Student: An arginine on one of the target's strands meets a tyrosine, an asparagine and an aspartate from this nanobody. The target is a universal stress protein from Hyphomicrobiales.

Target sequence: MQILAATDFSTRSYRALRRAGLLARACGAELSLVHVVDDDQPPDLVAIETREAERILAEQIAAMAELQSLRSRPMVIVGDPFDGILRTATAVQADLIVRGRTANSFCRMSSSGRQSSA

Starting nanobody: EVQLVESGGGLVQPGGSLRLSCTTSTSSGRVAYMGWYRQAPGKQRELVASITSGGLTNYADSMKGRFTISRDNARNTVFLEMNNLTTEDTAVYYCNAIVYDRGGKIYDYWGQGTQVTVSS

Structure prediction before any mutation:
């Protein structure tokens, strides 16, 4: 089972990361963590945000007890934020996507293994 | 297409050292994540070490102090220096990379693995 957690570094998405960590442990699932830096910006700003996003993501992971013993794959990618999350879910074959609002499933465990019902 | 080329495995004596390397073959993609994993016979695959594009590292607790991960961004290559090896380190070591390109495509690639055997 593969869980993808997406974060925009808000308080809500921090809670979502924690919930994703608890769920991964309970289910014995693999966990991937993604932040997408919006590429609709000047390249120098994208580069700055990418470096800062990597630092912040690492700090949040180090601070979360729920993630300490998990073997997660943290990543920062550059692209369209919503599309980037969905494409990452497809690439890692996520069975569940966890985001910073309510935990809505964009991917279901089904016979086809297709990405979310978007 | 992205491919991973692993090298550096082999037979080494207890207490010895090895250096593994993993190169992605993409010229146009950015490597967001690279990690080394291992799987011993009859055991689950486990993380050894990982590194992000920004150079931030993570190590499994049992590898701290003995293993070092580093990267050469110019050549899209990641290295795992393994020191003070014991027979418990005998496993197939796999490289993993997550790569994205300017077209918005994202890839989760795994290498074929390289055998590390620690034996006298």
């Amino acid at each position: 089972m593969q869980i993808l957690a997406a974060t925009d570094f808000s308080t809500r998405s921090y809670r979502a990361l924690r919930r994703a960590g608890l769920l991964a442990r309970a289910c014995g699932a693999e966990l991937s963590l993604v932040h997408v830096v919006d590429d609709d910006q000047p390249p120098d700003l994208v580069a700055i945000e990418t470096r800062e996003a990597e630092r912040i993501l690492a700090e949040q992971i180090a601070a979360m007890a729920e993630l300490q013993s998990l073997r997660s794959r943290p990543m920062v990618i550059v692209g369209d934020p919503f599309d980037g999350i969905l494409r990452t879910a497809t690439a890692v074959q996520a069975d569940l996507i966890v985001r910073g609002r309510t935990a809505n499933s964009f991917c279901r465990m089904s016979s086809s293994g297709r990405q979310s019902s978007a | 297409e992205v491919q991973l080329v692993e090298s550096g495995g082999g037979l080494v004596q207890p207490g010895g050292s090895l250096r593994l390397s993993c190169t992605t073959s993409t010229s146009s993609g950015r490597v967001a994540y690279m990690g080394w994993y291992r799987q011993a016979p009859g055991k689950q695959r486990e993380l050894v070490a990982s590194i992000t594009s920004g150079g931030l590292t993570n190590y499994a607790d049992s590898m701290k102090g003995r293993f070092t991960i580093s990267r050469d961004n110019a050549r899209n290559t990641v290295f795992l220096e393994m020191n003070n090896l014991t027979t418990e380190d005998t496993a197939v070591y796999y490289c993993n990379a997550i790569v994205y390109d300017r077209g918005g495509k994202i890839y989760d690639y795994w290498g074929q693995g390289t055998q590390v055997t620690v034996s006298s």

Tutor: That is target R73, numbering sequentially along each chain. Every structure and outcome here is computed from modelled interfaces, not measured.

Student: Binder A32, in CDR1, grazes target M75, V76 and I77. Is A32S tighter, looser or the same?

Tutor: Looser, by prediction. Serine adds a hydrogen bond to the target's V76 backbone, so the contacts don't explain the loss.

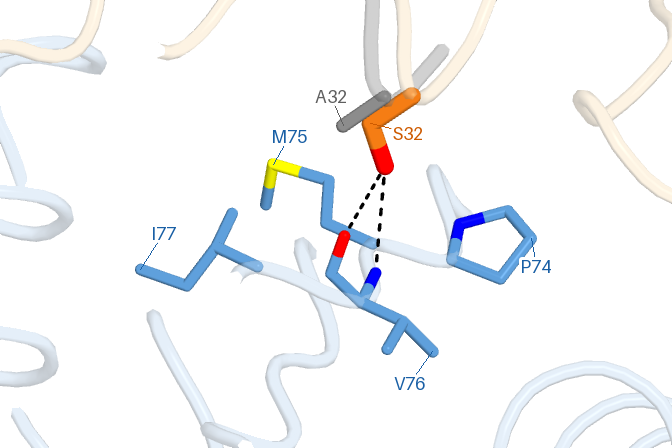
A32S beside target P74 to I77, with the old side chain gray, the new one orange and target residues blue. The close-ups each come from a single predicted structure, whose polar contacts are dashed; the discussion ignores those that don't recur across predictions.

Student: In CDR3, Y100 rests on target I77 and V78, G104 brushes R87, I106 touches I77, R87, T88 and A91, and D108 salt-bridges R73. Do Y100L, G104D, I106T and D108E make a better or worse binder?

Tutor: A far worse one, in the model. The mutant has no reliable placement, and no single edit can be blamed.

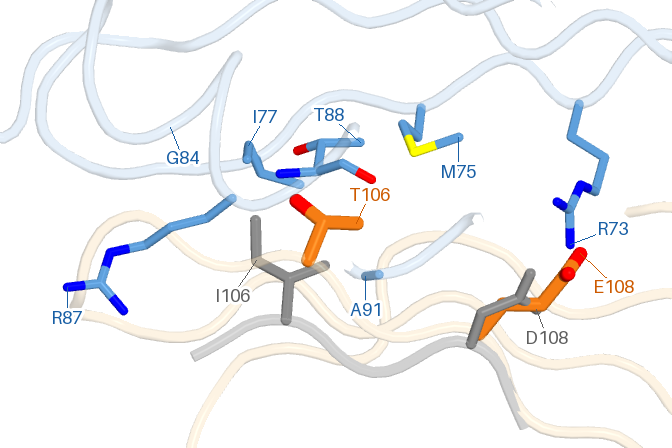
I106T and D108E overlaid on the earlier pose, near target R73, I77, R87 and A91.

Student: Binder Y33 lies against target R73 and P74. What does Y33G do to the complex's strength?

Tutor: It is predicted to weaken it greatly, leaving no dependable pose. Glycine removes the ring, which probably provides a broad surface for the arginine and proline.

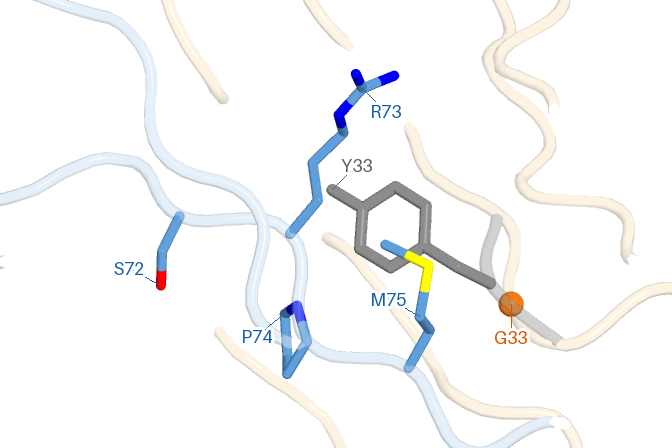
Y33G overlaid on the earlier pose, near target R73 and P74.

Student: Binder G54's backbone hydrogen-bonds to target E54, and binder N96 to target R73. Your verdict on G54S and N96A, with G104Y and I106K on the side facing target R87?

Tutor: Far looser, as modelled, with the pose uncertain. Losing the amide or putting lysine near an arginine could hurt, but neither is isolated.

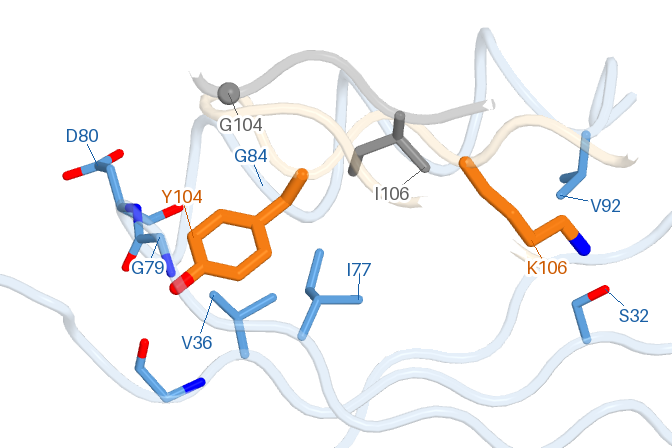
I106K and G104Y overlaid on the earlier pose, near target I77, D80 and G84.

Student: Binder I106 spans target I77 and the helix residues R87, T88 and A91. Better or worse with I106V?

Tutor: Better, the prediction says. Valine lets go of I77 but keeps the helix contacts, perhaps because a shorter hydrophobic side chain fits there more easily. This becomes the working design.

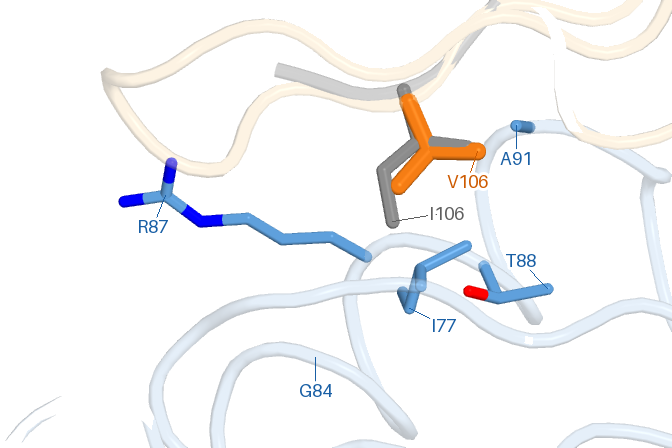
I106V near target I77, R87, T88 and A91.

Student: Binder S53 hydrogen-bonds to target E54, L56 touches A58, I98 covers R73 and M75, and K105 skims R87. What do S53G, L56I, I98V and K105D do?

Tutor: They strengthen the modelled complex, and all are carried forward. Binder D105 salt-bridges target R87, replacing a like charge with an opposite one. I56 reaches target E54 and A58, while V98 keeps only M75. G53 hardly meets E54, but binder T52 leaves target P74 to hydrogen-bond to that glutamate, as does G54's backbone. The charge swap is a plausible cause, though the credit belongs to the group.

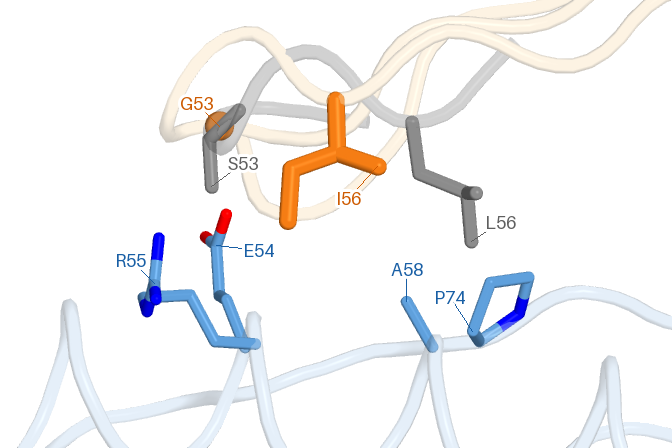
L56I and S53G near target E54, R55, A58 and P74.

Student: Binder G103's backbone hydrogen-bonds to target R87. Tighter or looser with G103R?

Tutor: About the same, as computed. The bond persists, presumably because it needs no side chain, and binder V106 picks up target I77. The working design keeps glycine.

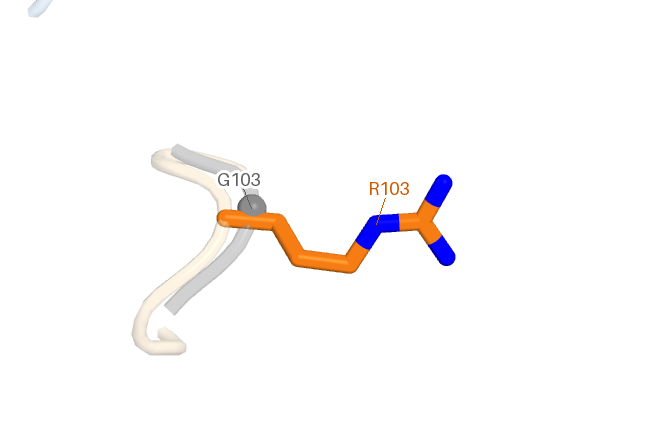
G103R, with no target residue close enough to draw.

Student: Binder Y33 touches target R73 and P74, G103 and D105 hold R87, and D108 meets R73 and V92. Better or worse with Y33E, G103H, D105H and D108N?

Tutor: Much worse, by prediction, with no trustworthy arrangement. The ring and the acids that paired with arginines go together, so their effects can't be separated.

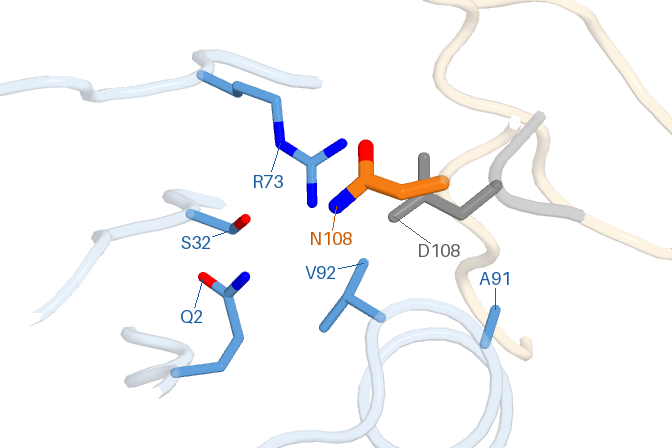
D108N overlaid on the earlier pose, near target R73, A91 and V92.

Student: What does Y33E alone do, replacing the ring against target R73 and P74?

Tutor: It sharply weakens predicted binding, and the pose is again unresolved. An acid might seem to suit arginine, but charge apparently can't replace the ring's packing. This edit could account for the previous result by itself.

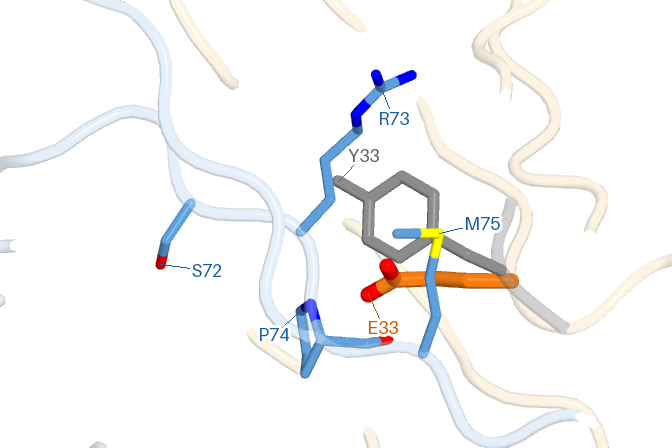
Y33E overlaid on the earlier pose, near target R73 and P74.

Student: Binder A32 grazes target P74 to I77, N58 has no lasting contact, V98 touches M75, and G103 bonds to R87. Your verdict on A32S, N58D, V98I and G103R?

Tutor: Much the same in the model, so none is kept. S32 bonds to the target's V76 backbone, D58 stays free, I98 touches M75, and R103 retains the backbone bond. Serine's earlier cost is absent or masked here.

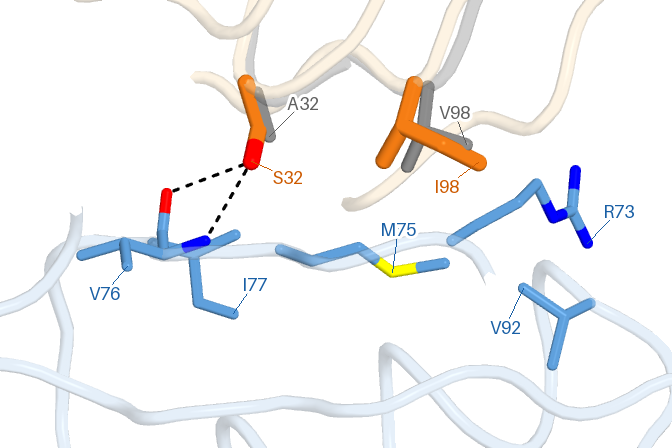
A32S and V98I near target R73, M75, V76 and I77.

Student: Binder Y33 leans on target R73 and P74, while T52, N96 and G104's backbone hydrogen-bond to target E54, R73 and R87 respectively. Better or worse with Y33K, T52S, N96S and G104I?

Tutor: Far worse, as computed, and the mutant can't be placed with confidence. Trading the ring for a positive charge beside target R73 is one suspect among several.

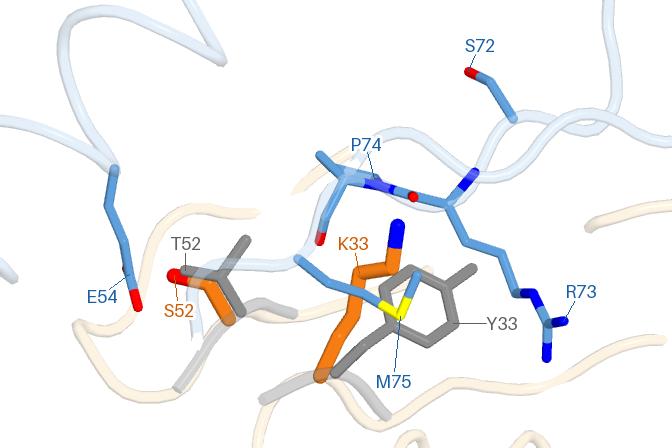
Y33K and T52S overlaid on the earlier pose, near target E54, R73 and P74.

Student: Binder V31 and N58 lack stable contacts, V98 meets target M75, and G103 bonds to R87. What do V31I, N58D, V98I and G103R do?

Tutor: Nothing notable to predicted strength. I31 and D58 stay unengaged, I98 adds target R73, and R103 only brushes R87. These shifts may be minor or may cancel, and the working design stands.

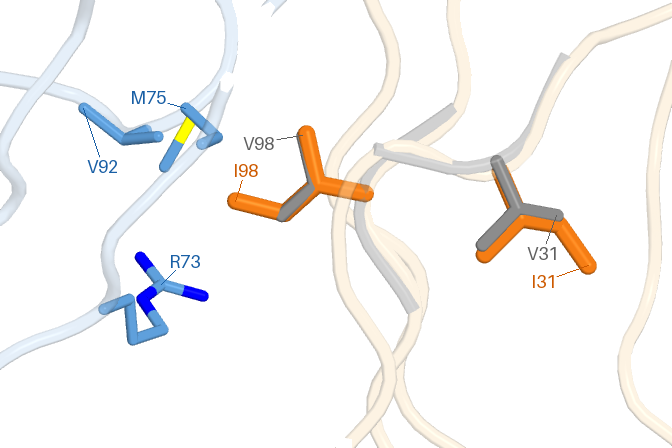
V98I and V31I, shown with target R73, M75 and V92.

Student: Tighter or looser with just N58D, at a binder position without a regular partner?

Tutor: About the same, by prediction, probably because aspartate finds no partner either. A salt bridge appears between binder R45 and target E30, but the edit isn't kept.

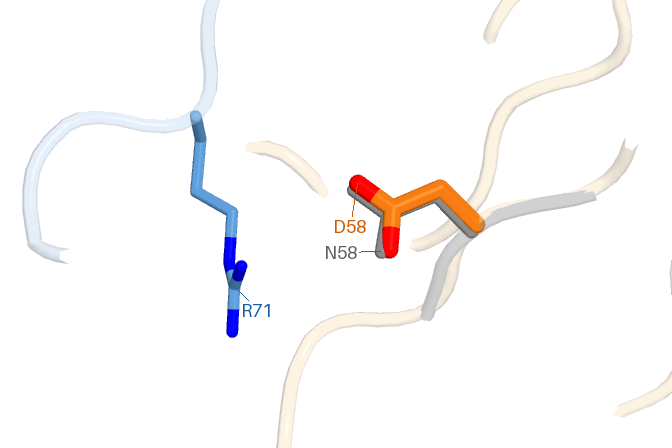
N58D near target R71.

Student: Binder V31 has no persistent contact either. Better or worse with V31I?

Tutor: Neither; modelled binding stays comparable, likely because isoleucine also stays off the target. Binder R45 pairs with target E30, and G103 loses its bond to target R87. Valine stays.

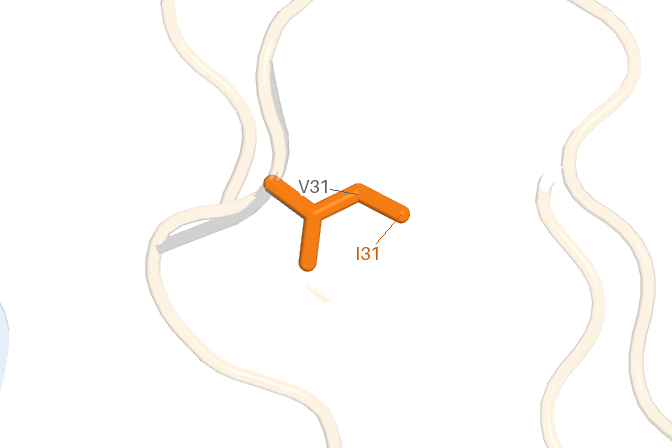
V31I, with no target residue near enough to show.

Student: Binder T52 hydrogen-bonds to target E54. What does T52Y do?

Tutor: Little to the computed strength. Tyrosine gives up that bond and settles against target P74, perhaps an even trade. The working design keeps threonine.

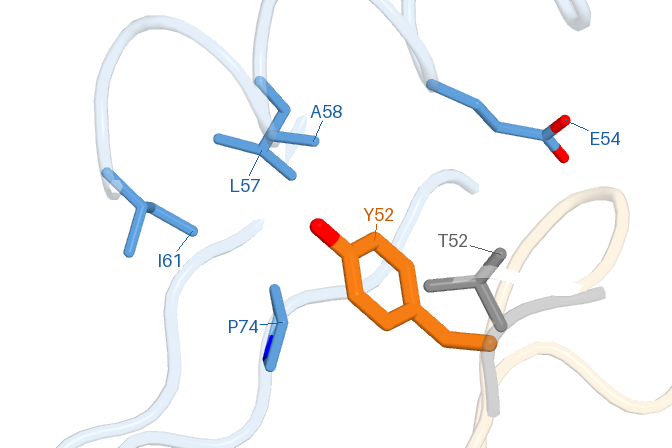
T52Y near target E54, A58, I61 and P74.

Student: Binder Y33 contacts target R73 and P74, G55 skirts E54, D105 salt-bridges R87, and V106 sits on R87, T88 and A91. Your verdict on Y33F, G55L, D105Y and V106Y?

Tutor: Far looser, the model says, with no convincing pose. The acid is gone and the added bulk may crowd the target's helix. With so much changed, we can't tell whether phenylalanine alone would serve.

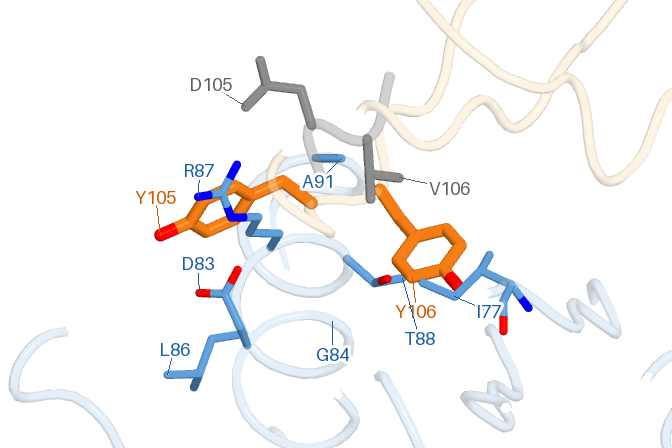
V106Y and D105Y overlaid on the earlier pose, near target R87, T88 and A91.

Student: Which design comes out best overall?

Tutor: The one carrying S53G, L56I, I98V, K105D and I106V. It is predicted to bind far better than the start, with a confidently modelled interface.

Final sequence: EVQLVESGGGLVQPGGSLRLSCTTSTSSGRVAYMGWYRQAPGKQRELVASITGGGITNYADSMKGRFTISRDNARNTVFLEMNNLTTEDTAVYYCNAVVYDRGGDVYDYWGQGTQVTVSS

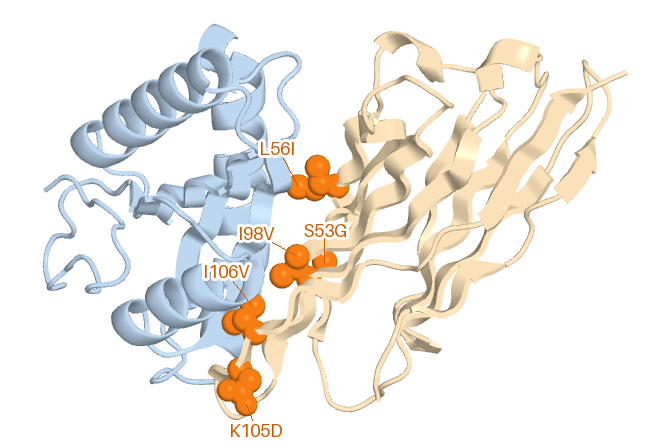
The final complex, target pale blue and binder pale orange, with side chains that differ from the start as orange spheres.

Student: What does this target want from a binder?

Tutor: The predictions favor tyrosine at binder 33 against target R73 and P74, with binder N96 and D108 supplying that arginine's polar partners. They favor hydrophobic cover along the strand, with binder V98 on target M75 and Y100 on I77 and V78. At the helix bearing target R87, they favor a compact valine at binder 106, with D105 and the neighboring backbone engaging the arginine. Binder CDR2 offers hydrogen bonds to target E54 and sets I56 against A58. Of these preferences, only those at 33 and 106 rest on single edits.

Binder positions 31, 52, 58 and 103 tolerate the replacements tried, without predicted gain. Avoid glycine or glutamate at 33, and be wary of serine at 32. Bulky or positive side chains at 106 and loss of the acids at 105 and 108 also look risky, though that evidence comes only from combined edits.